# A nanobody against the flagellar protein FliT

The target, FliT from Piscirickettsiaceae: MTPAFLNCLHESQLLLDLAQKGDWDAFIERHSAWSHQVDNVIQSSSKDEPEGTSIRQLLNDVDEIRSLIRHRMTELESQVSSGRQQKQAVKQYLK

The starting nanobody: QVQLQESGGGLVQPGGSLRLSCAASGTTLSDYLSGWYRQAPGKERELVASISRKGRKLYAESVEGRFTISRDNVKNTLYLQMNSLKPEDTAMYYCRDVYSDSWGQGTQVTVSS

Computed backbone of the complex, before any changes:
Amino acid sequence: MTPAFLNCLHESQLLLDLAQKGDWDAFIERHSAWSHQVDNVIQSSSKDEPEGTSIRQLLNDVDEIRSLIRHRMTELESQVSSGRQQKQAVKQYLK
Amino acid sequence: QVQLQESGGGLVQPGGSLRLSCAASGTTLSDYLSGWYRQAPGKERELVASISRKGRKLYAESVEGRFTISRDNVKNTLYLQMNSLKPEDTAMYYCRDVYSDSWGQGTQVTVSS
Repeated sequence: MTPAFLNCLHESQLLLDLAQKGDWDAFIERHSAWSHQVDNVIQSSSKDEPEGTSIRQLLNDVDEIRSLIRHRMTELESQVSSGRQQKQAVKQYLK
Repeated sequence: QVQLQESGGGLVQPGGSLRLSCAASGTTLSDYLSGWYRQAPGKERELVASISRKGRKLYAESVEGRFTISRDNVKNTLYLQMNSLKPEDTAMYYCRDVYSDSWGQGTQVTVSS
């Protein structure tokens, strides 16, 4: 595993830990830099590549991170819908 | 406040073994990524090994198969077992709590023929 792949996997683990603990502010701050590192590593790895195990581990982390983001987006959409419903219910009690 | 205290460094012959310890207070090492880094004179600090919240371990290629990272959650302590030591492993070794971005003071490992 090259140092570049190691650094990407290391940052992936930090993002996963942050999401699992619910620290989304810190997650968002670090996600952009991680995404750039992943793109650079994948683009440059074809001929000088580490073993396929390294790239598979990275792609699995990318997939897990994407899944956590999708679940977070669904959660936030539900919170907005709930607030809209509560506002409508309060209006029914005002005459 | 987060405090990290490394120990276990020293002078050892090539092929020898050392076990580094990092006792933590003010943070829970099992909540976030933590790891060991090292810095040799004139070089940048590099990641040696890390362990995630769920126990996933990563190693630098240069130490894989020789070093083992572990964590004792009861003692809130991070370990690095270093076997088959080589002169190129000579460095100051640092413990890091990644969430708080806290570092210990370091412990010197010297592998001398």

The site centres on a helical stretch of the target, where leucines L6, L9, L14 and L18 lie among polar H10, Q13, D17, Q20 and K21. The nanobody meets it with all three CDR loops and framework residues Y37 and L47. Numbering is sequential along each chain, with no antibody scheme.

Structures and binding effects alike are predictions from computer models, not measurements. Each step makes replacements in the nanobody and is compared with the baseline, the best design up to that point.

## The face around target H10, Q13 and L14

Is the V98I variant predicted to bind more tightly than the baseline? No, less tightly. In CDR3, V98 rests against target L14. Isoleucine adds just one carbon, yet the variant has no reliable pose, so space here may be limited.

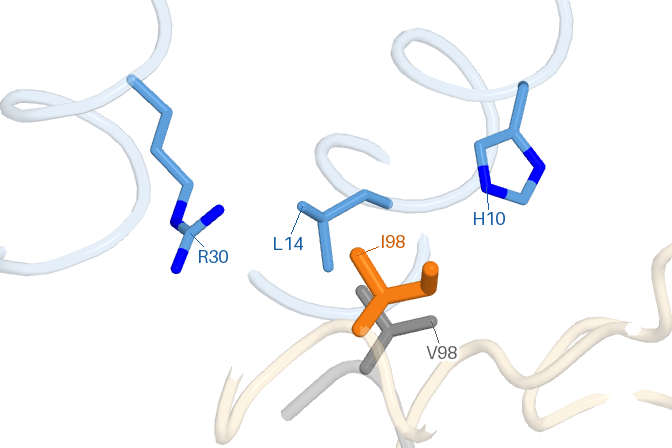
V98I near target H10, L14 and R30, with the old side chain gray, the new one orange and target residues blue. Here and below, any dashes link polar atoms that lie close in one sampled model; the description keeps to bonds found in a majority of the models.

Is the Y32N and R56K variant worth synthesizing, judging by predicted affinity? No, it is predicted to bind worse. Y32 in CDR1 covers target L18 and K21, while R56 in CDR2 lies against target Q13 and forms a salt bridge with D61. Lysine keeps the charge and asparagine gives up the ring, but the modelled complex is too uncertain to blame either.

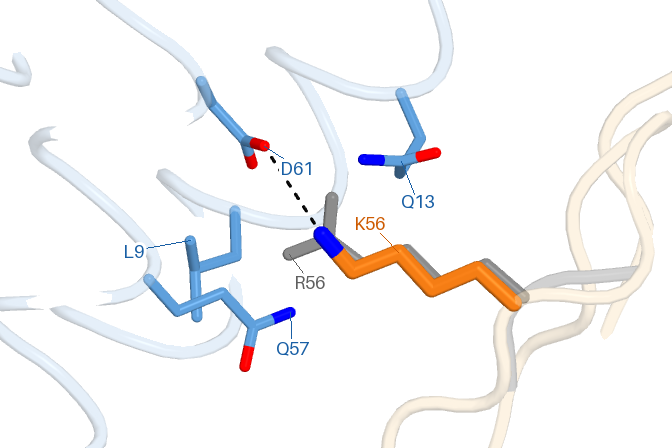
R56K with target L9, Q13, Q57 and D61.

Would S52Y make predicted binding worse or better? Worse. The small S52 in CDR2 sits against target Q13. The tyrosine variant cannot be placed with confidence, perhaps because a ring crowds this close approach.

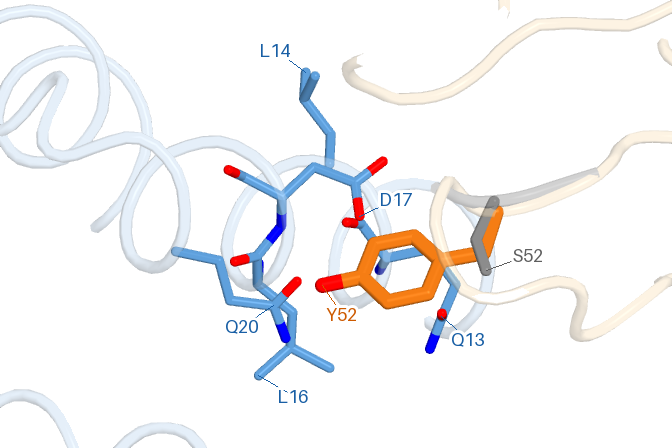
S52Y laid onto the earlier design's pose, with target Q13, L14, L16, D17 and Q20.

Is it correct to say that L58V outperforms the baseline in predicted binding? No, it underperforms. L58 in CDR2 touches target L9 and H10. Valine is shorter and branches nearer the backbone, so it may fail to reach them, although no dependable pose confirms this.

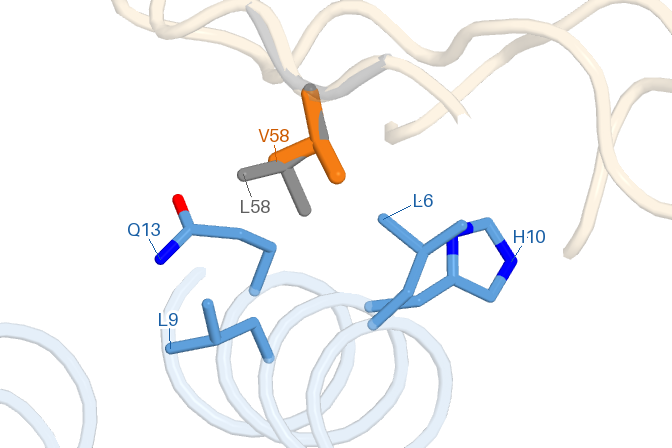
L58V laid onto the earlier design's pose, with target L6, L9, H10 and Q13.

Is the L33W variant expected to bind more tightly? No, less tightly. L33 in CDR1 nestles among target H10, Q13 and L14, and makes a backbone hydrogen bond to D17. Tryptophan leaves the pose unresolved, plausibly because its rings do not suit a space that leucine fits.

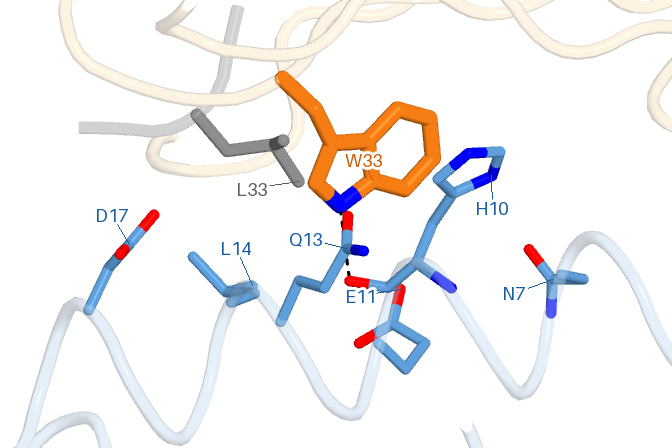
L33W with target H10, Q13, L14 and D17.

## The region around target L18 and K21

Is the Y32V and R53Y variant worth making? Probably not; predicted binding looks about the same. V32 gives up tyrosine's contacts with target L18 and K21 and only grazes D17. In CDR2, Y53 keeps arginine's contact with target D17 and hydrogen bond to Q20, but loses the backbone bond to D17 and the contact with K21.

The salt bridge from binder D31 to target K21 also goes, while binder S50 and R56 gain hydrogen bonds to target Q13. Gains and losses may cancel, and the baseline stays.

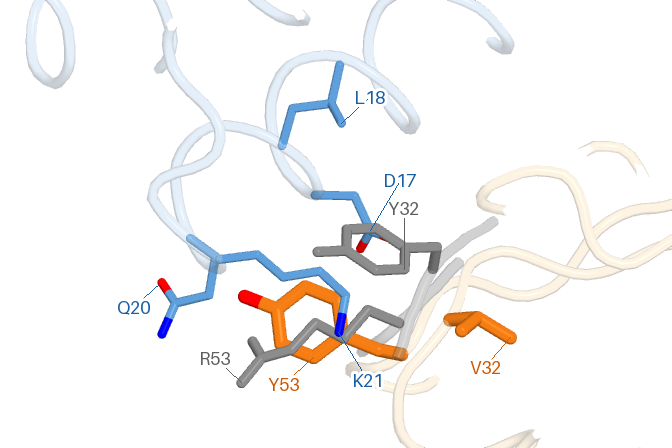
R53Y and Y32V with target D17, L18, Q20 and K21.

Would Y99D weaken or strengthen modelled binding? Weaken it. Y99 in CDR3 lies against target L18 and D23, hydrogen bonding to the latter. Aspartate would put a negative charge beside a leucine and another acid, which may explain why no convincing pose emerges.

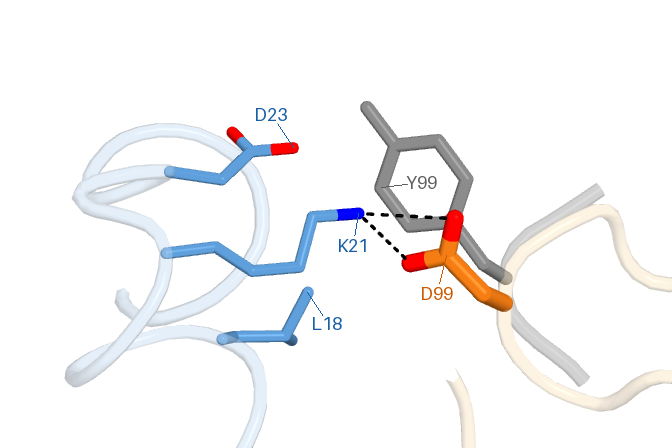
Y99D with target L18, K21 and D23.

Does Y99I outperform the baseline in predicted binding? Yes, by a wide margin, and it becomes the baseline. Isoleucine abandons the hydrogen bond to target D23 and only brushes L18 and R30, while binder K54 gains contact with target Q20. These contacts hardly explain so large a gain. A compact, nonpolar side chain may let the whole nanobody seat better.

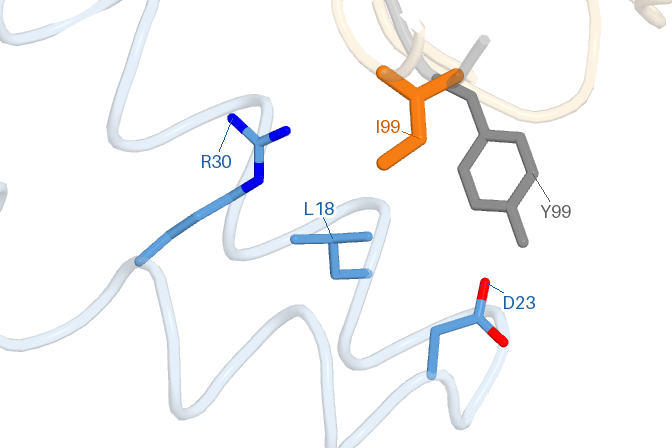
Y99I with target L18, D23 and R30.

## CDR contacts across the helix

Is the L33M and R56F variant predicted to bind more tightly? No, less tightly. M33 retains leucine's contacts with target H10, Q13 and D17 but misses L14. F56 still touches target Q13 and Q57, but cannot make arginine's hydrogen bond to Q13 or salt bridge to D61. Binder S52 also leaves target Q13. Either replacement could be responsible.

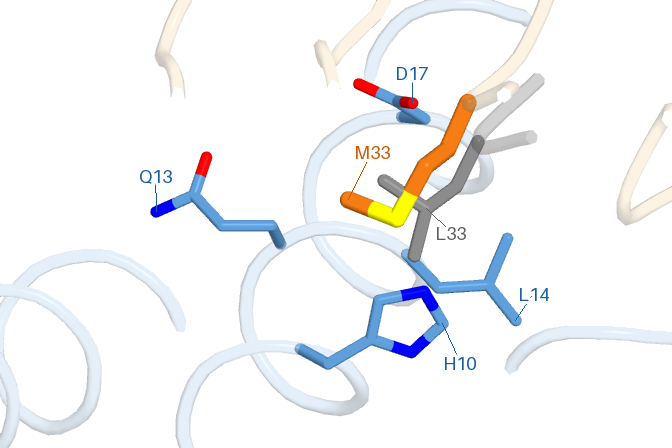
L33M with target H10, Q13, L14 and D17.

Is the Y32S and R53K variant worth synthesizing? No, it is expected to bind far worse. In the baseline, Y32 touches target L18 and K21 and hydrogen bonds to D23, while R53 meets target D17 and sits near the like charge of K21. Serine removes the ring and lysine keeps that charge, but without a trustworthy pose the cause stays open.

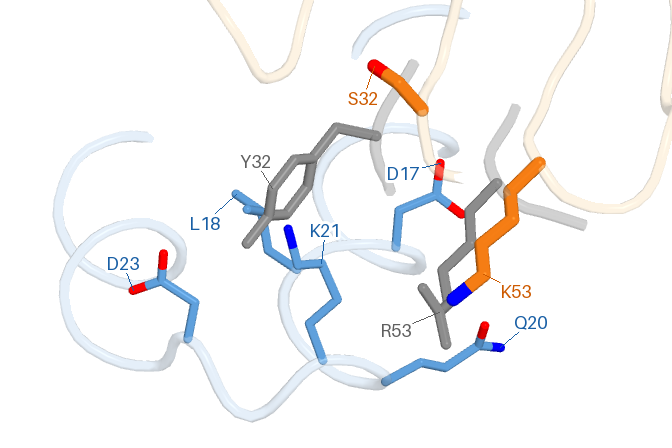
R53K and Y32S with target D17, L18, Q20, K21 and D23.

Would R56S with V98M make predicted binding worse or better? Far worse. M98 keeps target L14, reaches H10 and gains a backbone hydrogen bond to R30. S56, however, scarcely meets target Q13 and loses Q57 and the D61 salt bridge. Losing arginine's reach is a plausible cause, though methionine may contribute.

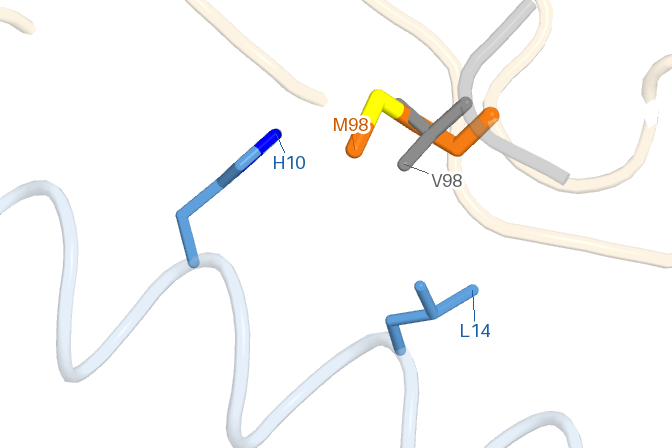
V98M with target H10 and L14.

Is it correct that D31P outperforms the baseline in the predictions? Yes, and it is carried forward. In CDR1, proline gives up aspartate's salt bridge to target K21 and makes no lasting contact itself. Binder I99 now packs against target L18 and K21, while binder Y32 leaves L18. Binder R53 loses its packing against target D17 but escapes the like charge of K21. Proline restricts the backbone, so the benefit may come through loop shape.

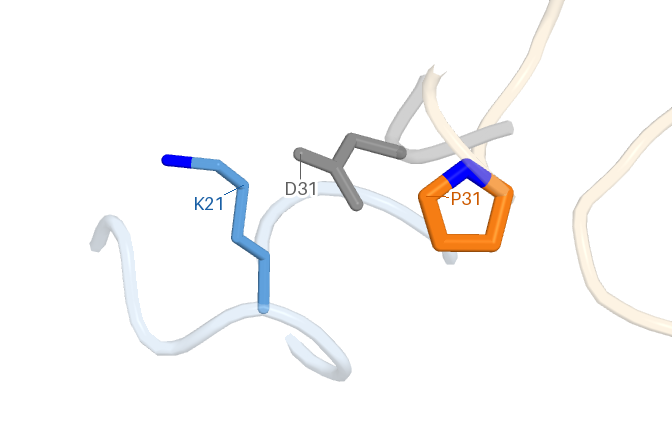
D31P with target K21.

Is the R53N and L58I variant expected to bind more tightly? No, much less tightly. R53 now touches target Q20 and makes a backbone bond to D17, while L58 spans target L6, L9, H10 and Q13. The variant's placement is uncertain. Isoleucine branches early, as valine does at position 58, but the effect of the shorter asparagine cannot be separated out.

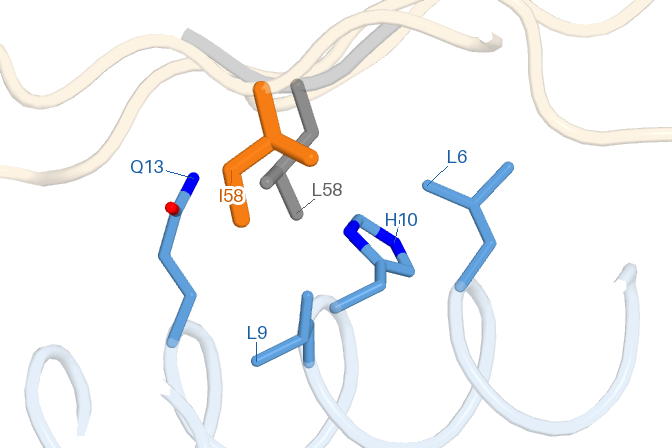
L58I with target L6, L9, H10 and Q13.

Is L33F worth making? No, its computed binding is far weaker. Leucine's fit among target H10, Q13 and L14 gives way to an unreliable pose. As with tryptophan, an aromatic ring seems ill suited to this space.

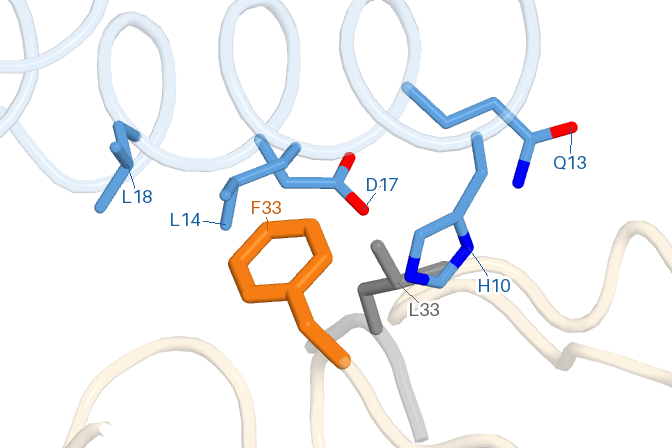
L33F with target H10, Q13, L14, D17 and L18.

## The centre and rims of the site

Would S34T with K54R worsen or improve predicted binding? Improve it, and both replacements join the baseline. Position 34 in CDR1 makes no steady target contact as serine or threonine. In CDR2, K54 only skims target Q20 and E64, whereas R54 forms a salt bridge with E64. Binder R56 loses its packing on target Q13, and binder I99 leaves target K21. The bridge is the visible candidate, but threonine could help indirectly.

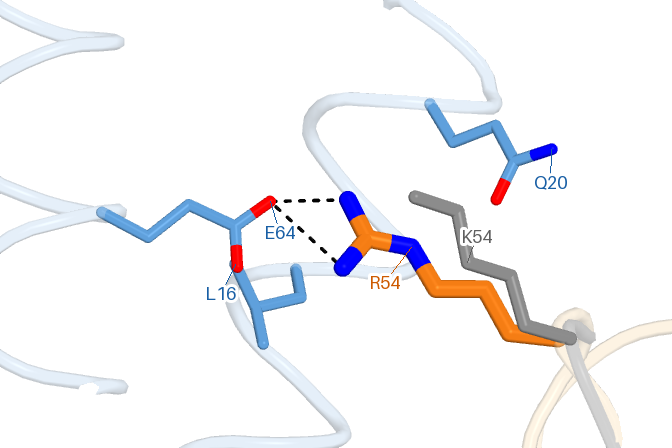
K54R with target L16, Q20 and E64.

Does L33I outperform the baseline in modelled binding? No, it falls far short. Isoleucine keeps none of leucine's contacts, including the backbone bond to target D17. Binder S50 and R56 lose their hydrogen bonds to target Q13, though R56 regains packing there, and binder L58 leaves target L6. Since the two side chains are isomers, shape appears to matter beyond size and hydrophobicity.

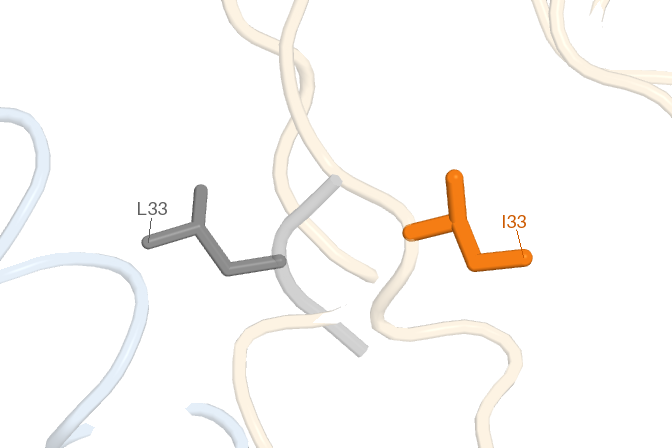
L33I with the old binder laid onto the new pose and no target residue close enough to draw.

Is the P31D variant predicted to bind more tightly? No, less tightly. Aspartate restores the salt bridge to target K21, along with binder Y32's packing on target L18 and binder R53's on target D17. But R53 leaves target Q20 and again approaches K21's positive charge, and binder S50 and R56 lose their bonds to target Q13. The bridge apparently does not repay these shifts.

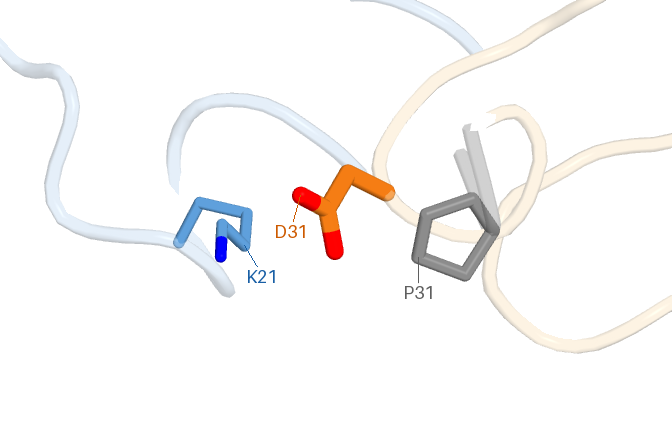
P31D with target K21.

Is I99F worth synthesizing? No, it is predicted to bind far worse. I99 rests on target L18, whereas phenylalanine yields no credible pose. The ring is also nonpolar, so its bulk or shape is the likelier problem.

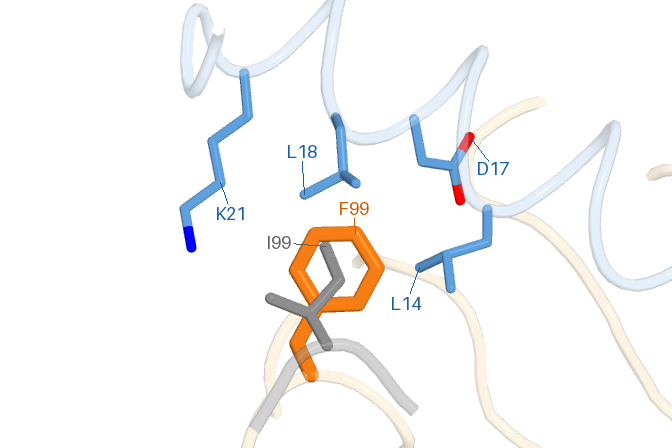
I99F with target L14, D17, L18 and K21.

Would I99Y make predicted binding worse or better? Far worse. Tyrosine keeps target L18 and regains the hydrogen bond to D23, and binder R54 gains one to target Q20. Yet target Q13 loses its hydrogen bonds from binder S50 and R56 and its contact with binder L58, although R56 packs against it. A ring at this edge may unsettle the centre of the interface.

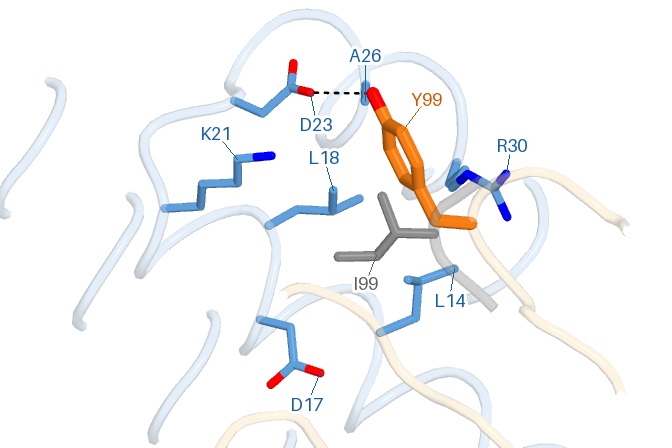
I99Y with target L14, D17, L18, K21, D23 and R30.

## The whole interface

The best design carries D31P, S34T, K54R and Y99I. It is predicted to bind far better than the starting nanobody, with moderate confidence in the modelled interface.

Its sequence: QVQLQESGGGLVQPGGSLRLSCAASGTTLSPYLTGWYRQAPGKERELVASISRRGRKLYAESVEGRFTISRDNVKNTLYLQMNSLKPEDTAMYYCRDVISDSWGQGTQVTVSS

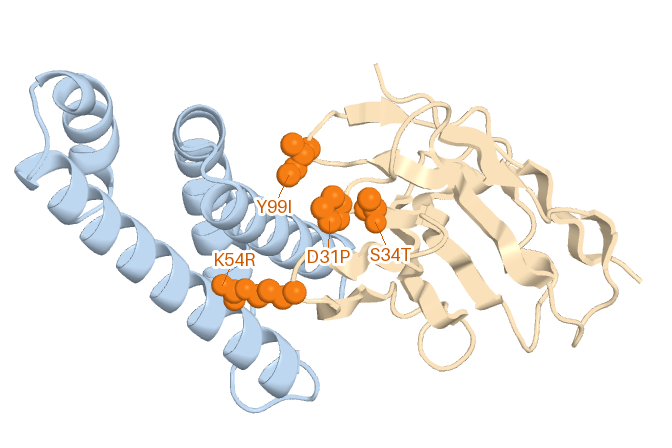
The final complex, with the target pale blue, the binder pale orange and side chains that differ from the start as orange spheres.

The predictions favor a closely fitted aliphatic core: binder L33 among target H10, Q13 and L14, binder L58 across target L6 to Q13, binder V98 on target H10 and L14, and binder I99 on target L18. Framework L47 and Y37, never varied, add packing and a hydrogen bond at target H10.

Around that core, they favor a small residue at binder position 52, hydrogen bonds from binder S50 and R56 to target Q13, and arginines at 54 and 56 facing target E64 and D61. The evidence for those arginines comes from paired replacements, as does that for T34, Y32 and R53. At position 31, proline is preferred even at the cost of a salt bridge.

The predictions discourage rings at binder positions 33, 52 and 99, an acid at 99, isoleucine at 33 or 98, and valine at 58. They also caution against pursuing a polar bond to target K21 or D23 when it costs contacts around Q13.